# Changes to a nanobody against a Bacillota HPr family protein

The nanobody covered a face of the target made of two helical stretches and the loops beside them, with a mix of hydrophobic, polar and positively charged side chains. The target was an HPr family phosphocarrier protein from Bacillota.

Target sequence: MVSFDYKIKDSMGLHARPVGIMVKASAPYKHTKVTVTHNGASADGKRMFAILGLQVNQGETISVSVEGENEQELADAIRGIFQSENL

Starting nanobody: QVQLVESGGGLVQAGGSLTLSCVASGRTSSIDLMGWFRQAPGKEREFVAAILTLVGETNYADSVKGRFTISRDDAKNTVYLQMNSLKPEETAVYYCAAATHYSPFFSASGWSYWGQGTQVTVSS

Predicted complex (target, then binder):
């Protein structure tokens, strides 16, 4: 299992565009679980509406955990997406 | 910048079906989320259904799950709401809405663009 924390700097918070790109990037990893956690609430990282339902705002921190085949590769890809989208 | 035009409303008997359409025009490339709200007389505008334009994932209000289906034709920038097994209490003005980079999706305040609305009347 690989995990990292990410502090949201985007004024729109954890919003649809970066989340959608993450979900699309994760979809090919069929044997890898992605979980997004905020304040003890967890969402399936392959379900956009669950992630958006966490209602994470600017300045708040999420935890992303990735477990399964190619977990390091996918975790790195997700972190890279957040950085390139200036999330 | 983005214009939304609804169609397909009308009068239908309880248990009947209607399909609503919403055509988006203008600078639609920034739209991440499209959906439907409804407002009955004297009530607040309430969430019905949404579809995410990037991945096509859908979400529904509990009161319409299993009876309503939202879909999208990307080539036409059109979103549809198929409403089956309609109930008299679903009489309302149905509004198409679109959101850019916003959350939350279930609240009207999170949506950037709105149509004029289309009346749906379900007679008992």
């Amino acid at each position: 299992m690989v995990s990292f924390d990410y502090k949201i700097k985007d004024s729109m918070g954890l919003h649809a565009r970066p989340v959608g790109i993450m979900v699309k990037a994760s979809a090919p990893y069929k044997h890898t679980k992605v979980t997004v956690t905020h304040n003890g609430a967890s969402a399936d990282g392959k379900r956009m509406f669950a992630i958006l339902g966490l209602q994470v705002n600017q300045g708040e921190t999420i935890s992303v955990s990735v477990e399964g085949e190619n977990e390091q590769e996918l975790a790195d890809a997700i972190r890279g997406i957040f950085q390139s989208e200036n999330l | 910048q983005v214009q939304l035009v609804e169609s397909g409303g009308g009068l239908v008997q309880a248990g009947g079906s209607l399909t609503l359409s919403c055509v988006a025009s203008g600078r639609t490339s920034s739209i991440d989320l499209m959906g439907w709200f409804r407002q009955a007389p004297g009530k607040e505008r309430e969430f019905v259904a949404a579809i995410l334009t990037l991945v096509g994932e859908t979400n529904y209000a509990d009161s319409v799950k299993g009876r309503f289906t939202i879909s999208r034709d990307d080539a036409k920038n059109t979103v549809y709401l198929q409403m089956n097994s309609l109930k008299p209490e679903e009489t309302a003005v149905y509004y198409c809405a679109a959101a850019t980079h916003y959350s939350p999706f279930f609240s009207a305040s999170g949506w950037s663009y709105w149509g004029q609305g289309t009346q749906v009347t379900v007679s008992s």

All structures and outcomes here came from computation, and none from experiment. Numbering runs sequentially along each chain and follows no antibody scheme. Each mutant was built on the best design so far, called the reference, and compared with it.

## Leu54Met

Carrying Leu54Met in CDR2, the modelled complex appeared more stable than the starting one. Leucine had rested against target Gly20, Ile21 and Lys24. Methionine lay against target Arg17 and Gly20, and its backbone hydrogen-bonded to Lys24. Its flexible, unbranched chain may have settled more easily along this helix. The change was kept.

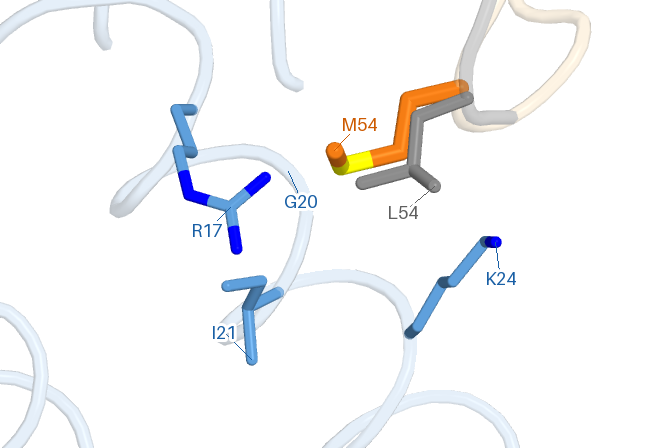
Leu54Met beside target Arg17, Gly20, Ile21 and Lys24, with the old side chain gray, the new one orange and target residues blue. In every panel, a dashed line is a polar contact in that particular model; the discussion ignores those that don't recur across predictions.

## Glu57Lys

Glu57Lys in CDR2 was predicted to make the nanobody bind far less well than the reference. Glutamate had formed a salt bridge with target Arg47 and hydrogen bonds to the backbone of Met48 and Phe49. With lysine, no reliable binding pose emerged. Lysine cannot accept those hydrogen bonds and would face a like charge, which probably explains the loss. Glu57 stayed.

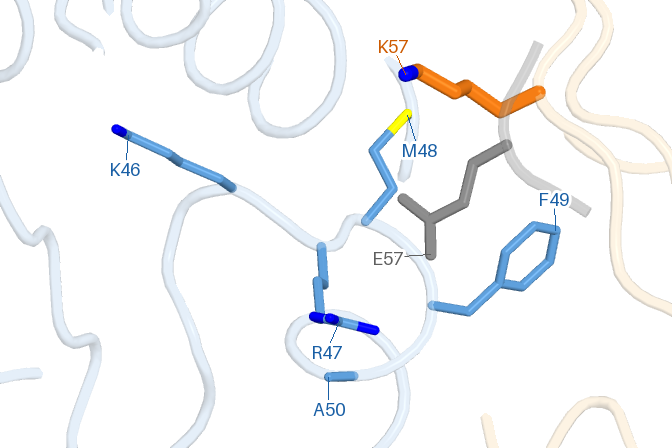
Glu57Lys near target Lys46, Arg47, Met48 and Phe49.

## Tyr102Phe

With Tyr102Phe in CDR3, the nanobody was predicted to be a better binder than the reference. Tyrosine had touched target Leu52, whereas phenylalanine reached both Leu52 and Phe49, although binder Phe105 lost its own contact with Phe49. Removing the hydroxyl plausibly suited the ring to this hydrophobic patch. The change was carried forward.

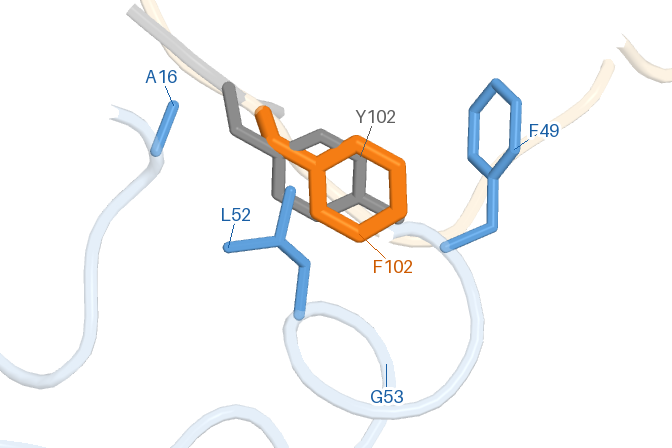
Tyr102Phe with target Ala16, Phe49, Leu52 and Gly53.

## Phe102Leu + Pro104Arg

Against the reference, the CDR3 pair Phe102Leu + Pro104Arg gave weaker computed binding. Leu102 only grazed target Leu52 and no longer reached Phe49, while Arg104 leaned on target Gln55 as proline had. New contacts from binder Ala50 and Phe105 to target Phe49, and from binder His101 to target Met12, did not make up the difference. Losing the ring was a plausible cause, though it was not isolated. Neither change was kept.

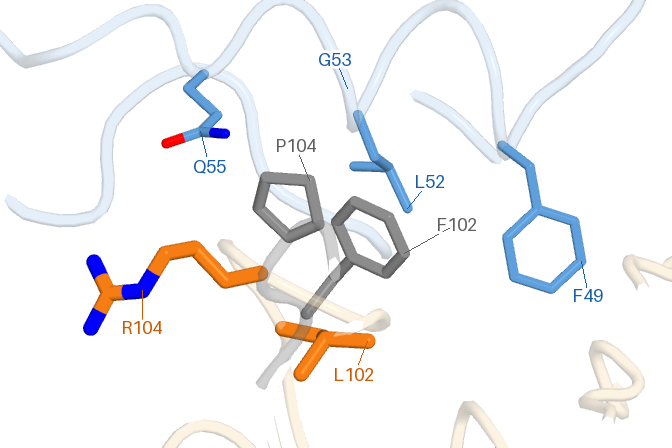
Phe102Leu + Pro104Arg with target Phe49, Leu52, Gly53 and Gln55.

## Leu52Tyr + Asn59Thr

Introduced into CDR2 of the reference, Leu52Tyr + Asn59Thr produced a large loss in predicted binding. Binder Leu52 had sat against target Met48 and Phe49, and binder Asn59 against Phe49. The mutant could not be placed on the target with confidence. Tyrosine may have been too bulky here, but the threonine could also have been responsible. The pair was dropped.

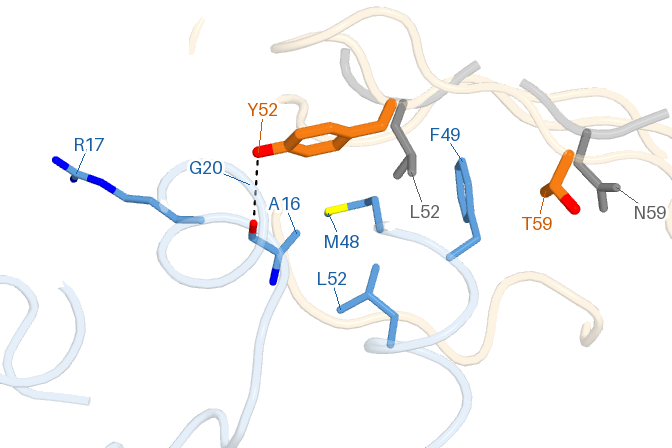
Leu52Tyr + Asn59Thr near target Ala16, Met48, Phe49 and Leu52.

## Asp32Met + Phe102Ile

With Asp32Met in CDR1 and Phe102Ile in CDR3, the modelled complex looked far less stable than the reference. Asp32 had touched target Ala16, and Phe102 had covered target Phe49 and Leu52. There was no trustworthy pose from which to read new contacts. Isoleucine lacks the reach and flat face of a phenyl ring, but its effect could not be separated from the methionine's. Both were discarded.

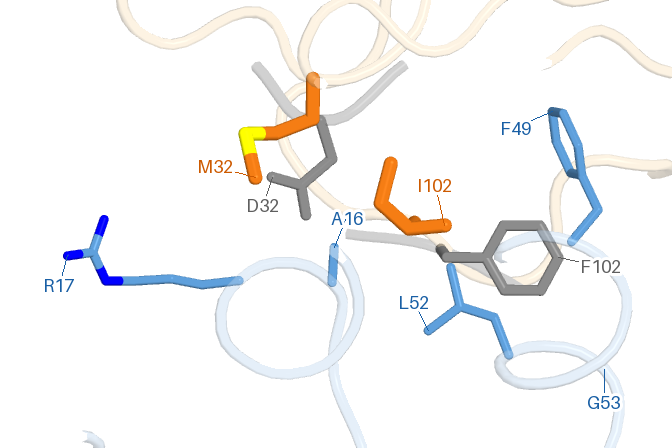
Asp32Met + Phe102Ile with target Ala16, Arg17, Phe49 and Leu52.

## Met54Val + Asn59Leu

Met54Val + Asn59Leu, both in CDR2, left the nanobody with far lower predicted affinity than the reference. There, Met54 had lain on target Gly20 and Ile21 with a backbone hydrogen bond to Lys24, and Asn59 had touched target Phe49. The mutant's position on the target was uncertain. Valine may have been too short, or leucine a poor substitute for the polar amide. The reference stood.

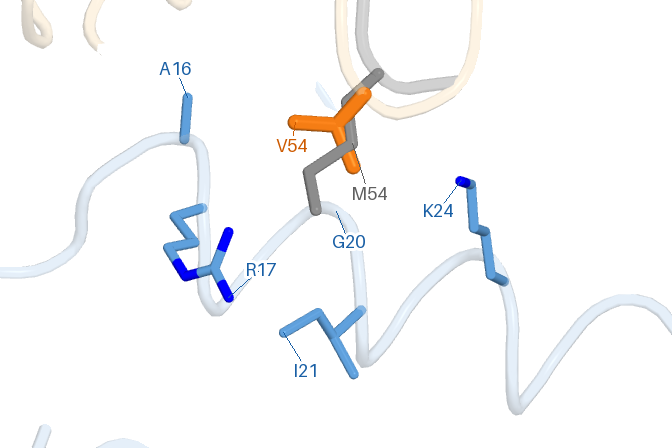
Met54Val beside target Arg17, Gly20, Ile21 and Lys24.

## Leu52Met + Pro104Gly

Leu52Met in CDR2 with Pro104Gly in CDR3 made a better predicted binder than the reference. Met52 kept the contacts with target Met48 and Phe49 and added target Leu52. Gly104 gave up proline's contact with target Gln55 and only brushed Gly53, but the backbone of binder Ser103 gained a hydrogen bond to Gln55. Methionine's reach, a freer loop, or both may have helped. This mutant became the reference.

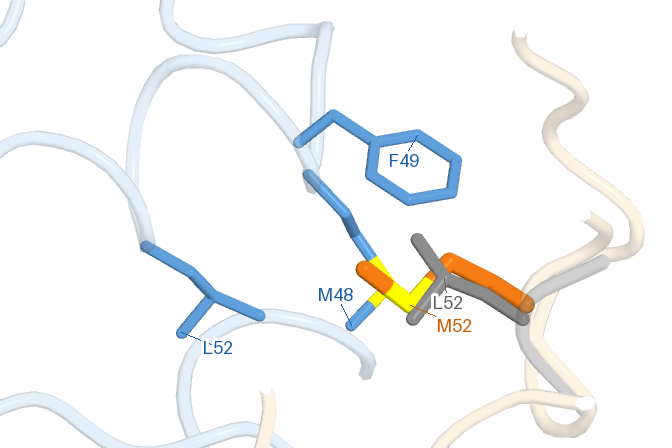
Leu52Met with target Met48, Phe49 and Leu52.

## Met34Val + Ser103Arg

Compared with the reference, Met34Val + Ser103Arg showed stronger predicted binding. Position 34 in CDR1 made no lasting target contact with either residue. In CDR3, Ser103 had offered only its backbone hydrogen bond to target Gln55. Arginine kept that, lay against target Met12, and hydrogen-bonded to target Asn57 and the backbone of Met12 and Val56.

Elsewhere, binder His101 met target Met12, and binder Phe102 formed a backbone-to-backbone hydrogen bond with target Ala16. Binder Met54 lost its bond to target Lys24, and binder Val55 its contact with target Gly20. Arginine's long chain and hydrogen-bond donors seemed well suited to bridging these target loops, though this pair alone could not assign the credit. Both changes were kept.

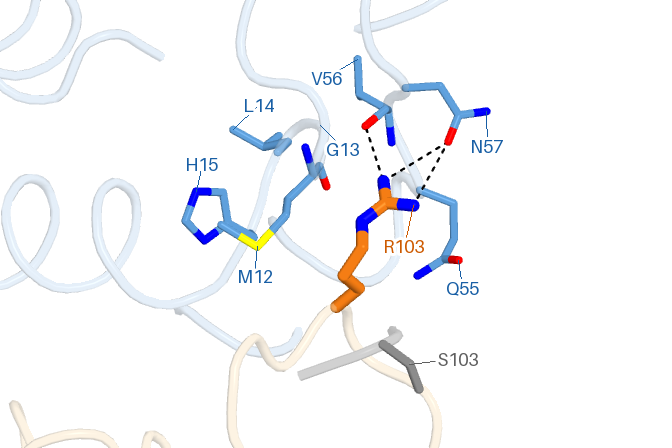
Ser103Arg with target Met12, Gln55, Val56 and Asn57, the old binder overlaid on the new pose.

## Val55Ile + Phe102Ile

Putting Val55Ile + Phe102Ile into the reference caused a large drop in computed binding. In CDR2, Ile55 kept valine's contacts with target Lys24 and Met48 and added Val23. In CDR3, Ile102 lost the bond to target Ala16 and the contact with Phe49, merely skimming His15, Ala16 and Leu52.

Binder Arg103 also lost its bonds to target Gln55 and Val56. Binder Phe105 shifted from target Gln55 to Phe49, while binder Ala50 and Met52 gained contacts with target Phe49 and Leu52, respectively. The pattern suggested that the ring at 102 had helped seat CDR3, although Ile55 may have contributed to the loss. Neither change was retained.

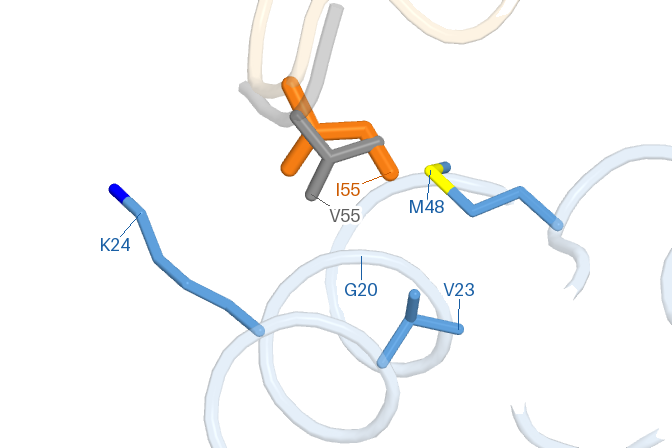
Val55Ile with target Gly20, Val23, Lys24 and Met48.

## Arg103Gln

Carrying Arg103Gln in CDR3, the modelled complex appeared less stable than the reference. Glutamine preserved only the hydrogen bond to the backbone of target Met12, losing those to Gln55, Val56 and Asn57. This single change supported a role for arginine itself, presumably because a shorter, neutral amide could not span both loops. Arg103 stayed.

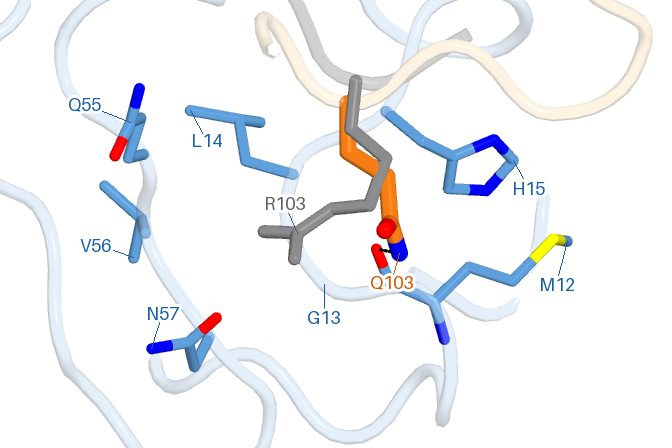
Arg103Gln with target Met12, Gln55, Val56 and Asn57.

## Val55Asn + Gly110Ala

Val55Asn + Gly110Ala was predicted to make the nanobody bind more tightly than the reference. In CDR2, valine had rested on target Lys24 and Met48, whereas asparagine hardly reached Val23 and Met48. Position 110 in CDR3 had no consistent target contact before or after. The contacts did not explain the gain. Both changes went forward.

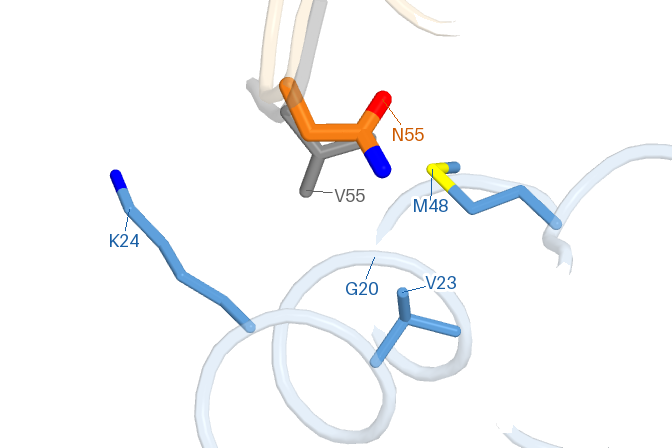
Val55Asn with target Gly20, Val23, Lys24 and Met48.

## Met52Ile

With Met52Ile in CDR2, the nanobody was expected to be a far poorer binder than the reference. Both residues touched target Met48 and Phe49, so the contact partners did not account for the loss. Isoleucine branches right beside the backbone and may have fitted less well than methionine or the earlier leucine. Met52 was retained.

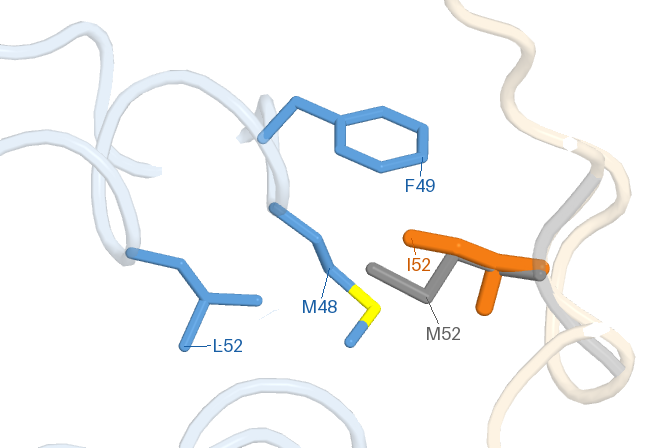
Met52Ile with target Met48, Phe49 and Leu52.

## Asn55Val + His101Gly

Set against the reference, Asn55Val + His101Gly was about equivalent in predicted binding. Valine restored the CDR2 contacts with target Lys24 and Met48, while glycine in CDR3 gave up most of histidine's contact with target Met12. The effects may have cancelled, or both may have been small. The reference was unchanged.

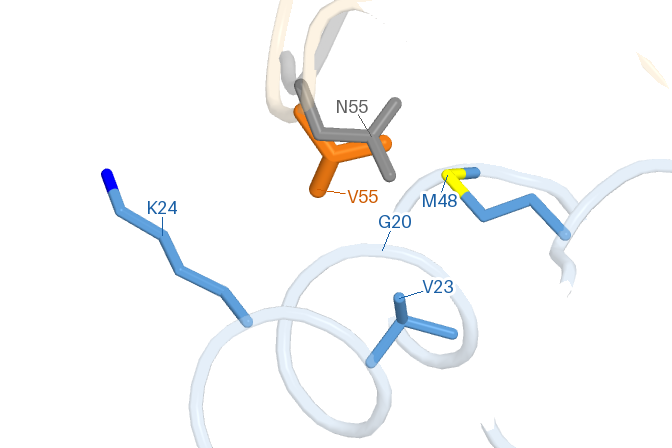
Asn55Val with target Gly20, Val23, Lys24 and Met48.

## Met52Ile + Ser109Glu

Introduced into the reference, Met52Ile + Ser109Glu brought a large loss in predicted binding. Ile52 in CDR2 still touched target Met48 and Phe49, and position 109 in CDR3 had no persistent contact either way. Binder Met54, Phe102 and Phe105 lost contact with target Ile21, Phe49 and Gln55, respectively. Binder Ala50 and Arg103 picked up target Phe49 and His15, and the backbone of binder Thr58 bonded to target Arg47. Given its effect alone, Met52Ile was probably enough to explain the result. The pair was dropped.

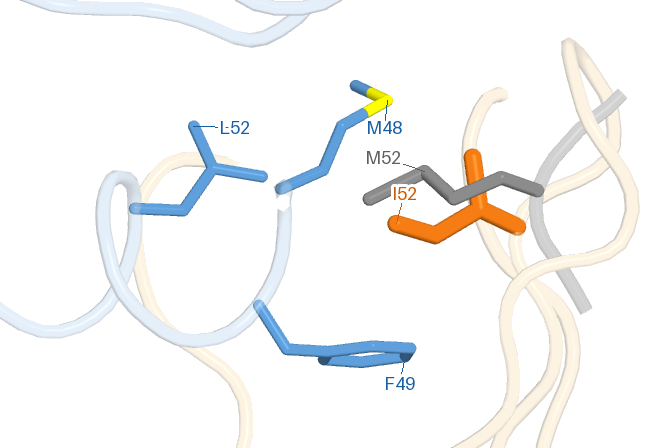
Met52Ile beside target Met48, Phe49 and Leu52.

## Asp32Trp + Phe106Ser

With Asp32Trp in CDR1 and Phe106Ser in CDR3, the modelled complex seemed far less stable than the reference. Tryptophan touched target Ala16 as aspartate had, but serine lost phenylalanine's contact with target Phe49. Binder Phe102 lost its bond to target Ala16, and binder Arg103 and Phe105 no longer rested on target Met12 and Gln55. Binder Ala50 and Phe105 gained target Phe49, and binder Thr58 a backbone bond to target Arg47. Added bulk at 32 or the missing ring at 106 could have unsettled CDR3. Neither change was kept.

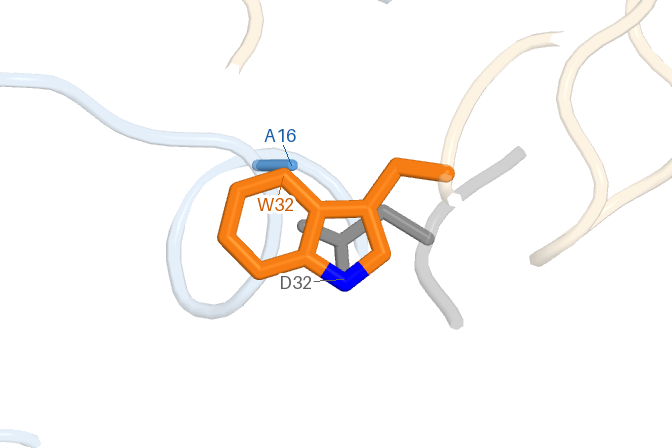
Asp32Trp beside target Ala16.

## The final design

The best design was the reference established by Val55Asn + Gly110Ala. It carried Met34Val + Leu52Met + Leu54Met + Val55Asn + Tyr102Phe + Ser103Arg + Pro104Gly + Gly110Ala. Its predicted binding was far better than that of the starting nanobody, and its interface was modelled with confidence.

Final sequence: QVQLVESGGGLVQAGGSLTLSCVASGRTSSIDLVGWFRQAPGKEREFVAAIMTMNGETNYADSVKGRFTISRDDAKNTVYLQMNSLKPEETAVYYCAAATHFRGFFSASAWSYWGQGTQVTVSS

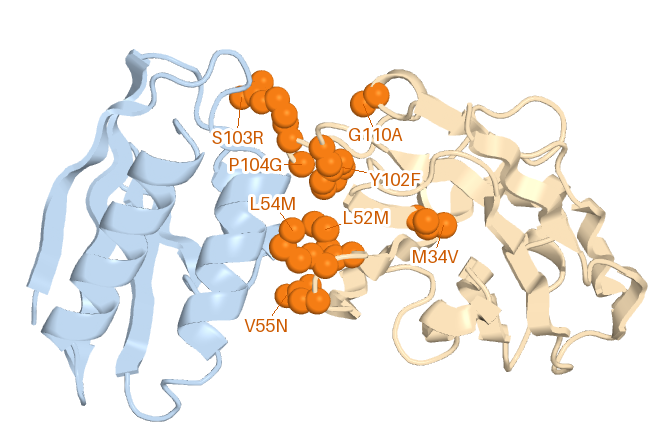
The whole final complex, with the target pale blue, the binder pale orange and side chains that differ from the start as orange spheres.

## What this target wants from a binder

The predictions favored hydrophobic cover over target Met48, Phe49 and Leu52. On the binder, that meant a flexible methionine at 52 and phenylalanine at 102, with Leu33, Asn59 and Phe106 also gathered around target Phe49. Methionine was preferred to leucine at binder position 54, against the helix bearing target Gly20 and Ile21.

They also favored charged anchors around that patch. Binder Glu57 paired with target Arg47 and the adjoining backbone, while binder Arg103 linked target Met12 to Val56 and Asn57. More contact was not always better, since the best design made very little at binder position 55.

The clearest things to avoid, each tested alone, were lysine at 57, isoleucine at 52 and, less severely, glutamine at 103. Predicted binding also fell whenever 102 became aliphatic, 52 became tyrosine, 54 became valine, or Asp32, Asn59 or Phe106 was replaced. Those changes came only in pairs, so their individual costs remained uncertain.